The target is a DUF3558 domain-containing protein from Micromonospora, possibly a single domain of it.

Target sequence: MLDFRPLSEVFGAVGRQQHQARAVGGTSNLTCASTLGQLPHGVVVTVQATVGPPDSGRVMYEGLRRVYDETESLTDIAELGAGAYQYDDAAGRHVVVYDANLYLTLTAAPLRLNAAPRNDLAEPMSHVAAAALTALRA

Starting minibinder sequence: MTREEIIFKYAGNKSEVLEMKQEDFKKYLKEGMSASEAMRLYHEETYNEEIEYYEKFVKELEEL

Predicted structure:
Amino acid sequence: MLDFRPLSEVFGAVGRQQHQARAVGGTSNLTCASTLGQLPHGVVVTVQATVGPPDSGRVMYEGLRRVYDETESLTDIAELGAGAYQYDDAAGRHVVVYDANLYLTLTAAPLRLNAAPRNDLAEPMSHVAAAALTALRA
Amino acid sequence: MTREEIIFKYAGNKSEVLEMKQEDFKKYLKEGMSASEAMRLYHEETYNEEIEYYEKFVKELEEL
């Protein structure tokens, strides 16, 4: 179970988490999603984690970071995994982090299409991502 | 559909997209594509589908 409570102070009640786990050819994927708060003001929070061969998290992180850097404004996040950044796009706020063979993305997407970006999510999102890393590295 | 079923479907859609694109990425590398080109295609295929699934998900919740 992933801990979404740092975001609940912003959005309200945390819904039940829904999980999907799959393994293919030495790679394991986990997708977890939950709603926080109520329409139209809440979010759906999604964590996608990929665990692969040694160093696979770094390879994914560095490669995709170069692609995102061409179209998004990336902001580094200190002291989160081996490397982390965040950005906003049409689906809301994203945090990307890697640590060894783990590549993880966290998204808070509004429950209202075309909602304005929020500026109060950086710290709560970082805390959710940190808790997710701890849970997944056990 | 219940709220929980809609969220479960959304998580499943994202999971299937991720798996498919990881398989395609590995295939692109084996066929001789550069890592840079493969990563760009990975992003382009993943981004559009995920936006479509997000939009559908929000609409399904609104109709409850």

All structures and changes in binding described here are predictions, not measurements.

## Variant 1

What does p.Phe8Tyr/p.Tyr10Leu/p.Gln22Met do to the binder's first helix? Phe8 lies against target Gln18 and Gln20, Tyr10 meets target Val44, and Gln22 hydrogen-bonds to target Asn29 and Thr50.

Against the starting design, our initial reference, it is strongly disfavored by the calculation. No reliable pose emerges. Methionine cannot replace glutamine's hydrogen bonds, but the swaps cannot be judged separately.

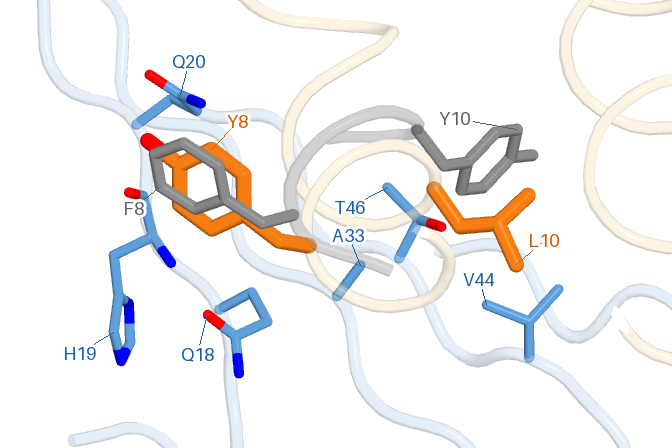
p.Phe8Tyr/p.Tyr10Leu overlaid on the earlier pose near target Gln18, Gln20 and Val44, with old side chains gray, new ones orange and target residues blue. Throughout, dashed lines are the polar contacts of just the one model drawn; only those that persist from model to model count as bonds in the text.

## Variant 2

How does p.Gly12Tyr/p.Lys14Ser/p.Tyr54Lys fare? Gly12 grazes target Gln20, and Lys14 meets target Thr46 and Gln48. In the second helix, Tyr54 nestles among target Ala91, Ala109, Pro110 and Leu113, hydrogen-bonding to Pro110's backbone.

It is predicted to weaken binding greatly. The pose changes: Tyr12 meets target Gln20, Ser14 loses contact, and Lys54 turns to target Tyr87, Asp89 and Ala91. Lysine probably suits the ring's nonpolar niche poorly.

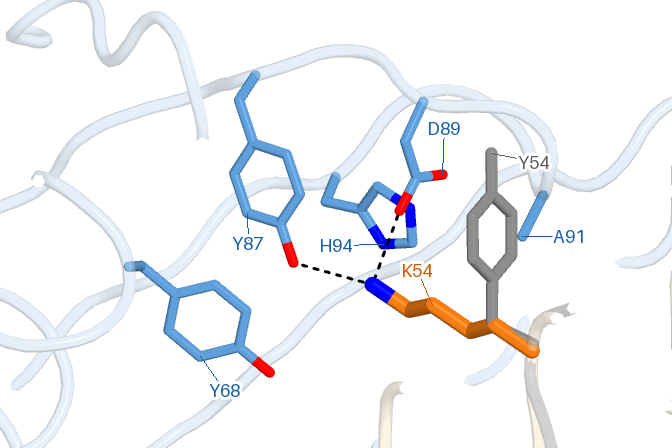
p.Tyr54Lys near target Tyr87, Asp89 and Ala91, with the old binder overlaid on the new pose.

## Variant 3

What follows from p.Ile7Val/p.Glu19Met/p.Arg40Asp? Ile7 rests on target Gln18, Ala33 and Thr35, while Glu19 and Arg40 form salt bridges with target Arg22 and Glu70, respectively.

The predicted effect is strongly negative, and the binder cannot be placed reliably. Removing the charges behind both bridges is a plausible cause.

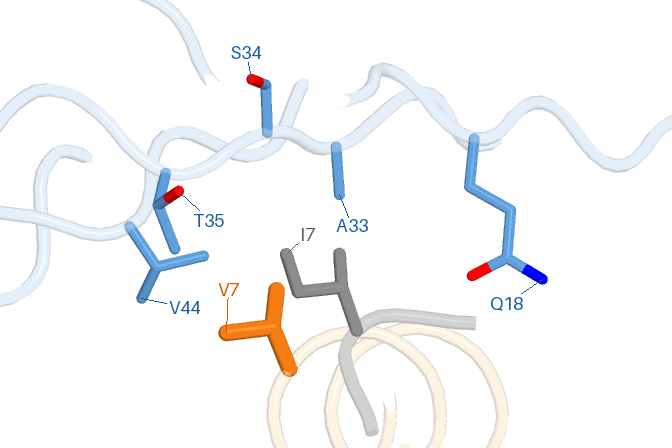
p.Ile7Val beside target Gln18, Ala33 and Thr35.

## Variant 4

What about p.Glu16Tyr/p.Glu50Gln/p.Val58Ile? Glu16 has no lasting contact, Glu50 skims target Gln48, and Val58 sits against target Leu111 and Leu113.

The combination is computed to be very unfavorable. Ile58 adds target Arg112, but distant binder residues Arg3 and Ile7 lose contacts. The local changes do not explain this well.

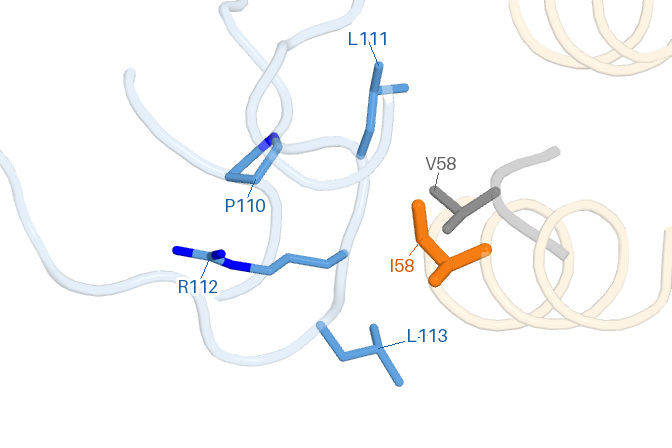
p.Val58Ile beside target Leu111, Arg112 and Leu113.

## Variant 5

What happens with p.Tyr47Ser? This second-helix tyrosine only brushes target Asp89 and Ala90.

The swap is predicted to weaken binding. Ser47 makes no stable contact, so the ring may have offered useful cover at the interface's edge.

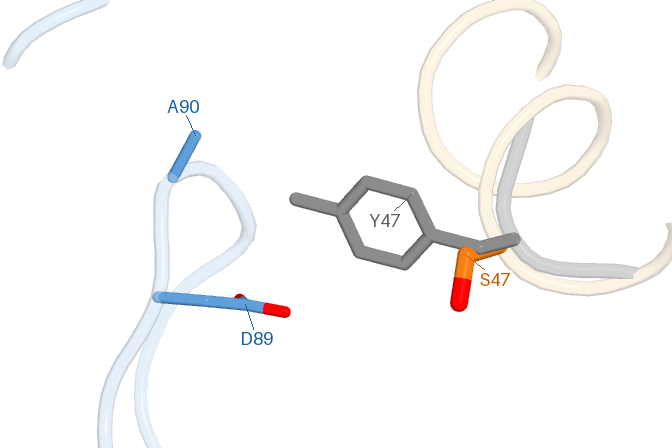
p.Tyr47Ser near target Asp89 and Ala90.

## Variant 6

How does p.Phe8Tyr/p.Lys14Arg/p.Leu18Ile compare? Phe8 meets target Gln18 and Gln20, Lys14 target Thr46 and Gln48, and Leu18 target Asn29.

Predicted binding is essentially unchanged, and the reference stays. Tyr8 preserves its predecessor's contacts, Arg14 keeps only target Thr46, and Ile18 moves to target Gln48. These conservative swaps seem tolerated together, so Tyr8 alone probably does not explain variant 1.

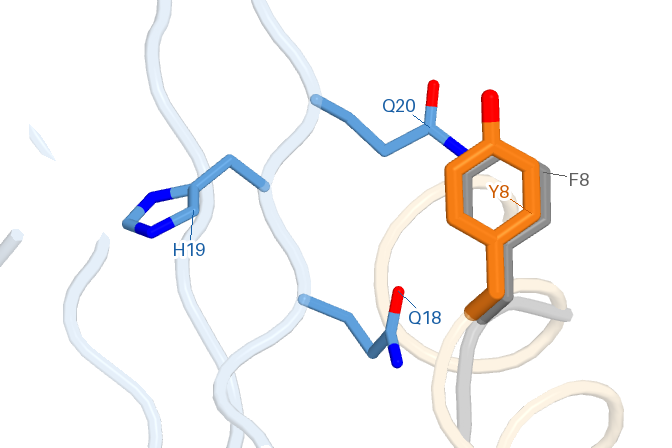
p.Phe8Tyr beside target Gln18, His19 and Gln20.

## Variant 7

What comes of p.Phe8Leu/p.Gln22Leu/p.Leu61Lys? Phe8 covers target Gln18 and Gln20, Gln22 bonds to target Asn29 and Thr50, and Leu61, late in the second helix, touches target Leu39.

The calculation heavily disfavors it and yields no dependable pose. As in variant 1, position 22 turns nonpolar, although the missing ring or added charge could also matter.

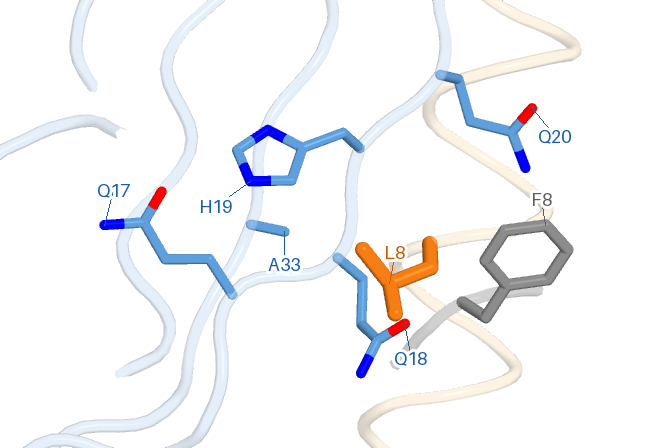
p.Phe8Leu overlaid on the earlier pose near target Gln18 and Gln20.

## Variant 8

What does p.Lys26Met bring? Lys26, in the first helix, lightly touches target Val24, Gly25 and Thr27.

The predicted effect is negative. Met26 finds no lasting partner, and binder Tyr42 loses target Leu64. Lysine may better suit this apparently exposed edge.

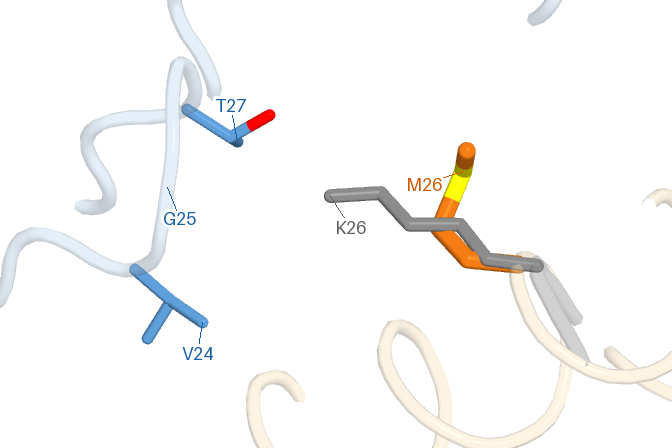
p.Lys26Met near target Val24, Gly25 and Thr27.

## Variant 9

How does p.Ser15Ala fare? Ser15 faces the target's strands, grazing Gln20, Arg22, Thr31 and Gln48.

The swap is favored by the calculation and enters the reference. Ala15 settles against target Gln20 and Arg22, and binder Leu18 gains target Gln48. Alanine probably helps by stabilizing the helix and fitting closely without a hydroxyl to satisfy.

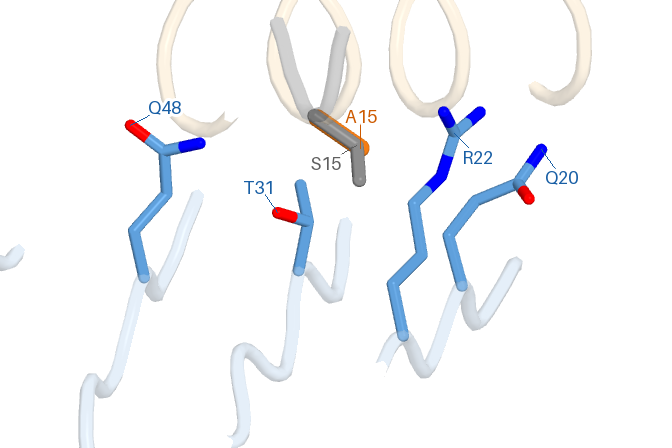
p.Ser15Ala among target Gln20, Arg22, Thr31 and Gln48.

## Variant 10

What follows from p.Gly12Glu/p.Leu18Lys/p.Glu19Lys? Gly12 skims target Gln20 and Arg22, Leu18 meets target Asn29 and Gln48, and Glu19 pairs with target Arg22 while touching Val24.

This is computed to be highly unfavorable. Lys18 loses target Asn29, and Lys19 puts positive charge beside target Arg22. Binder Glu16 takes over the salt bridge, apparently without compensating.

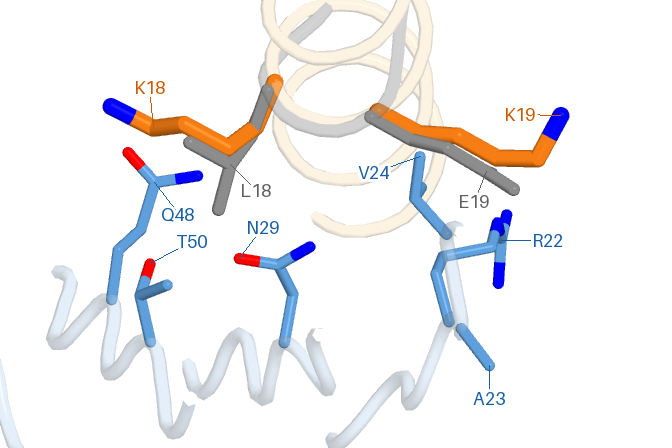
p.Leu18Lys/p.Glu19Lys near target Arg22, Val24, Asn29 and Gln48.

## Variant 11

What does p.Gly12Phe do alone? Gly12, lacking a side chain, makes only glancing contact with target Gln20 and Arg22.

Binding is predicted to weaken. Phe12 spreads over target Gln18, His19, Gln20 and Thr31, but binder Ile7 loses target Gln18 and Ala33, and binder Phe8 loses target Gln20. The ring seems to displace its neighbors.

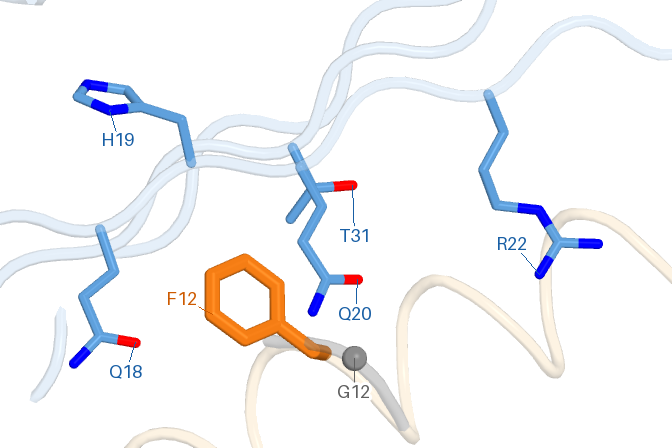
p.Gly12Phe against target Gln18, His19, Gln20 and Thr31.

## Variant 12

What about p.Glu19Trp/p.Gln22His/p.Lys26Gln? Glu19 pairs with target Arg22, Gln22 bonds to target Asn29 and Thr50, and Lys26 brushes target Val24 and Thr27.

The predicted effect is large and negative. Trp19 lies on target Val24 and Asn29, His22 bonds to target Thr27 instead, and Gln26 makes no stable contact. The new packing probably cannot replace the original polar pairings.

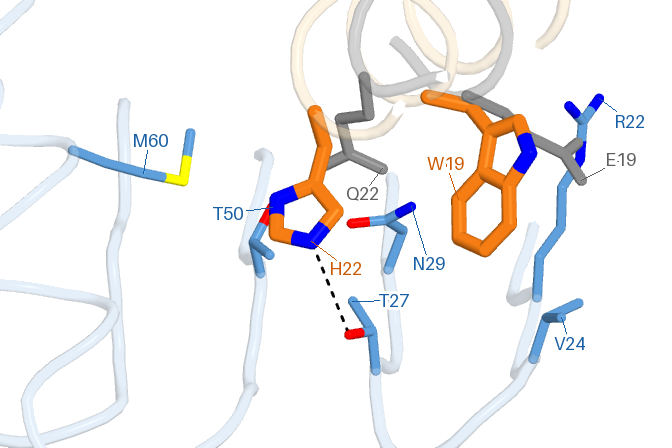
p.Glu19Trp/p.Gln22His near target Arg22, Val24, Thr27, Asn29 and Thr50.

## Variant 13

How does p.Ile7Gly/p.Glu19Thr/p.Lys59Trp compare? Ile7 covers target Gln18, Ala33 and Thr35, Glu19 bridges to target Arg22, and Lys59 grazes target Leu113.

It is strongly disfavored by the calculation. Gly7 scarcely reaches the target, Thr19 touches target Arg22 without a salt bridge, and Trp59 finds no partner. Lost packing, lost charge and glycine's flexibility may all contribute.

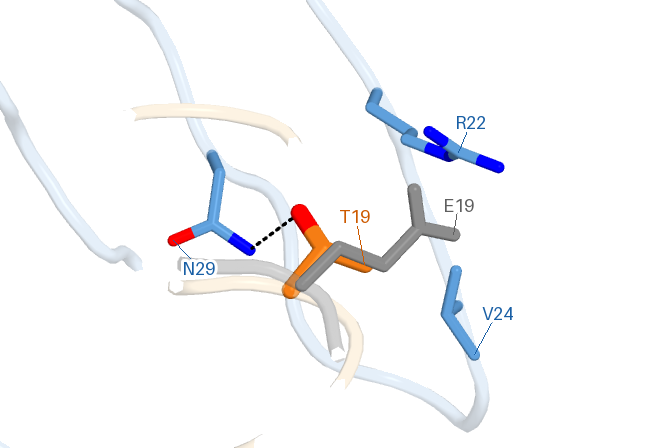
p.Glu19Thr near target Arg22, Val24 and Asn29.

## Variant 14

What comes of p.Ala15Glu/p.Val17Ile/p.Glu50Tyr? Ala15 rests on target Gln20 and Arg22, Val17 has no lasting contact, and Glu50 skims target Gln48.

The set is predicted to weaken binding sharply. Glu15 bonds to target Thr31 and Tyr50 meets target Ala91 and His94, yet binder Ile7 and Phe8 lose contacts. Glutamate may be too bulky for position 15.

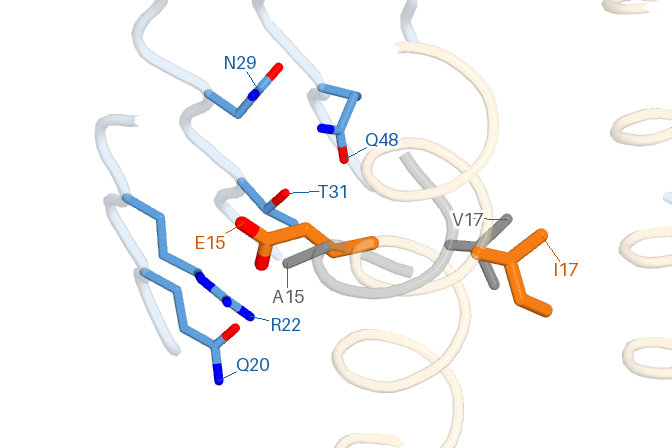
p.Ala15Glu/p.Val17Ile near target Gln20, Arg22 and Thr31.

## Variant 15

What happens with p.Ala11Val/p.Met39Tyr/p.His43Arg? Ala11 brushes target Gln18, Gln20, Thr31 and Ala33. Along a target helix, binder Met39 meets Met60, Gly63 and Leu64, and binder His43 meets Val67 and Tyr68.

The combination is computed to be favorable and becomes the reference. Val11 presses on the residues alanine brushed, plus target His19, though binder Ile7 and Phe8 give up some packing. Tyr39 and Arg43 keep their predecessors' contacts. Tyr39 adds a hydrogen bond to target Val59's backbone, while Arg43 bonds to target Thr71 and forms a salt bridge with target Glu72. Fuller packing and new polar links plausibly help, but no swap can be credited alone.

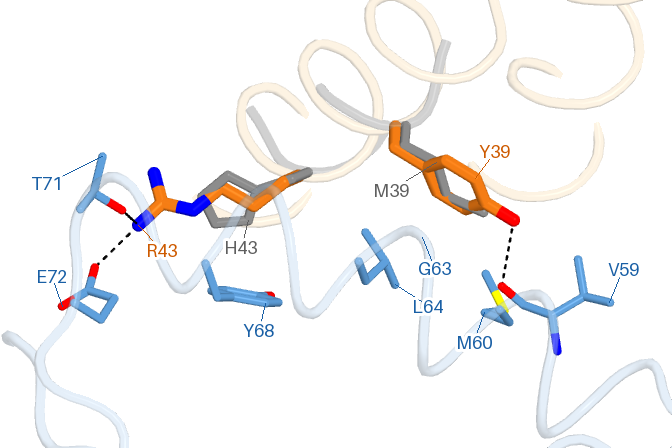
p.Met39Tyr/p.His43Arg beside target Val59, Leu64, Tyr68, Thr71 and Glu72.

## Variant 16

What does p.Gly12Phe/p.Asp24Glu/p.Glu44Arg do here? Gly12 grazes target Gln20 and Arg22, while Asp24 and Glu44 make no stable contact.

The predicted effect is strongly negative. Only Phe12 engages the target, while binder Val11 loses target Gln18 and Gln20 and binder Tyr10 loses target Val44. Crowding again seems likely.

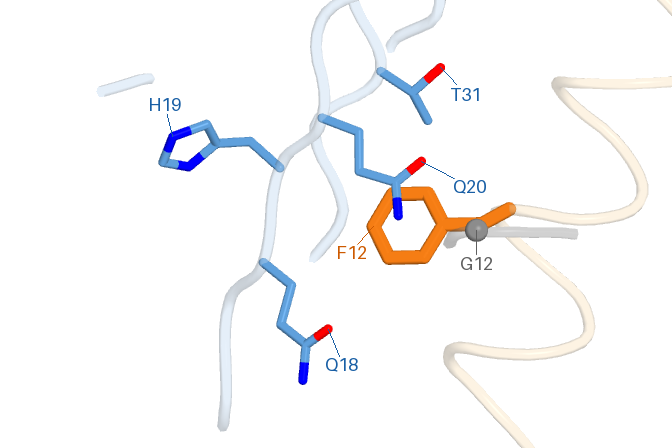
p.Gly12Phe beside target Gln18, His19, Gln20 and Thr31.

## Variant 17

How does p.Glu4Arg/p.Glu19Arg/p.Glu62Asp fare? Glu4 skims target Gln18, Glu19 pairs with target Arg22, and Glu62 brushes target Leu39 and Leu111.

It is computed to be very unfavorable. Binder Arg4 lands near target Arg16 and binder Arg19 near target Arg22, suggesting repulsion between like charges.

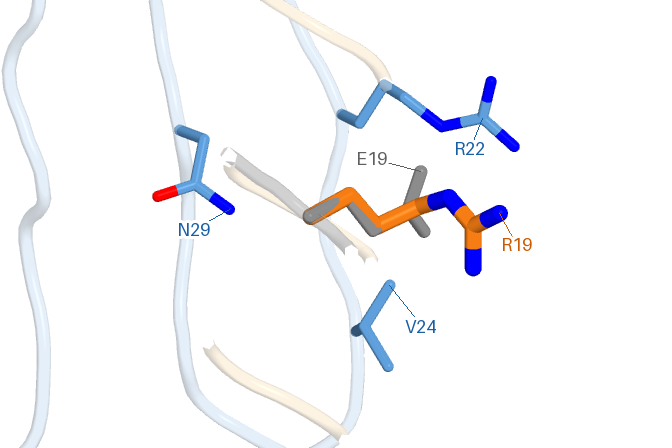
p.Glu19Arg near target Arg22, Val24 and Asn29.

## Variant 18

What follows from p.Gly12Phe/p.Tyr53Glu/p.Glu55Lys? Gly12 lies near target Gln20 and Arg22, Tyr53 has no lasting contact, and Glu55 touches target Leu113.

Binding is predicted to weaken greatly. Lys55 keeps target Leu113, but the pose shifts, and Phe12 again occupies target Gln18 and Gln20 as binder Val11 loses them. The neighbors probably compete for space.

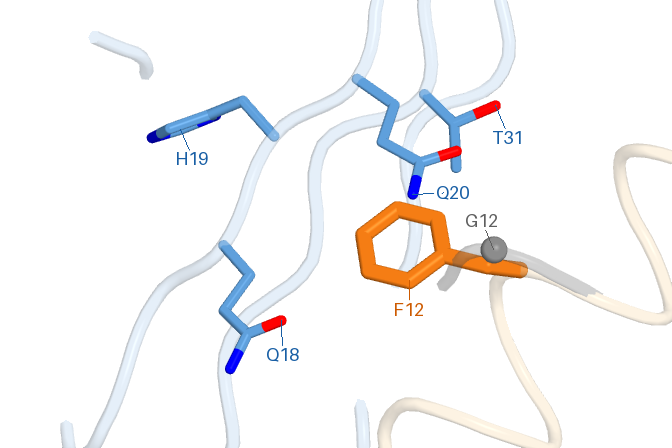
p.Gly12Phe near target Gln18, His19, Gln20 and Thr31.

## Variant 19

What does p.Tyr42Phe change? Tyr42, in the second helix, rests on target Met60 and Leu64.

The calculation is essentially neutral, and the reference stays. Phe42 keeps target Leu64 but loses Met60, suggesting that the hydroxyl contributes little.

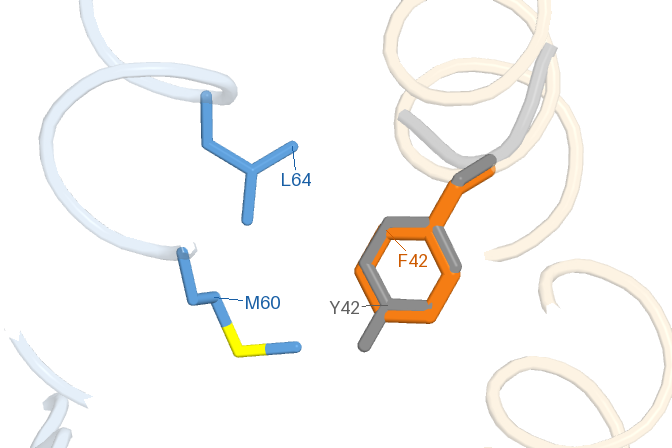
p.Tyr42Phe beside target Met60 and Leu64.

## The resulting design

The best design is variant 15, carrying p.Ala11Val/p.Ser15Ala/p.Met39Tyr/p.His43Arg. It is predicted to bind far more strongly than the start, with a confidently modelled interface.

Final sequence: MTREEIIFKYVGNKAEVLEMKQEDFKKYLKEGMSASEAYRLYREETYNEEIEYYEKFVKELEEL

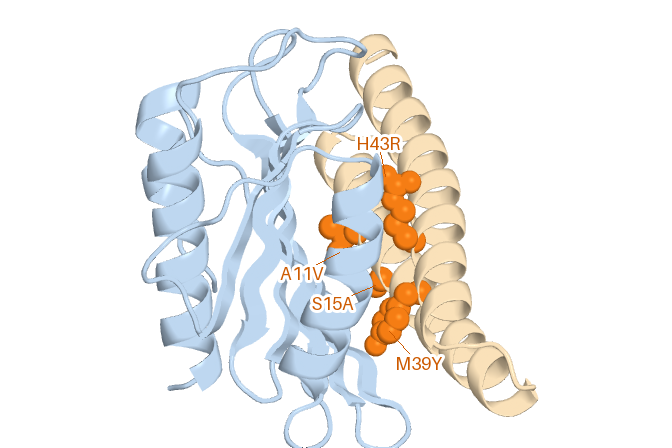
The final complex, with the target pale blue, the binder pale orange and side chains differing from the start as orange spheres.

Against the target's strands, the predictions favor closely sized binder residues: Ile7, an aromatic at 8, Val11, Gly12 and Ala15. They also favor keeping Glu19 opposite target Arg22, and Gln22 bonded to target Asn29 and Thr50, although neither was changed alone.

Along the target's helix, they favor binder Tyr39 and an aromatic at 42 over target Leu64, with binder Arg40 and Arg43 facing target Glu70 and Glu72. Binder Tyr54, Phe57, Val58 and Leu61 supply largely nonpolar packing around target Pro110, Leu111, Leu113 and Leu39.

The predictions disfavor bulk at binder position 12, positive charge facing the target's arginines, and the swaps tried at the lightly touching binder residues Lys26 and Tyr47.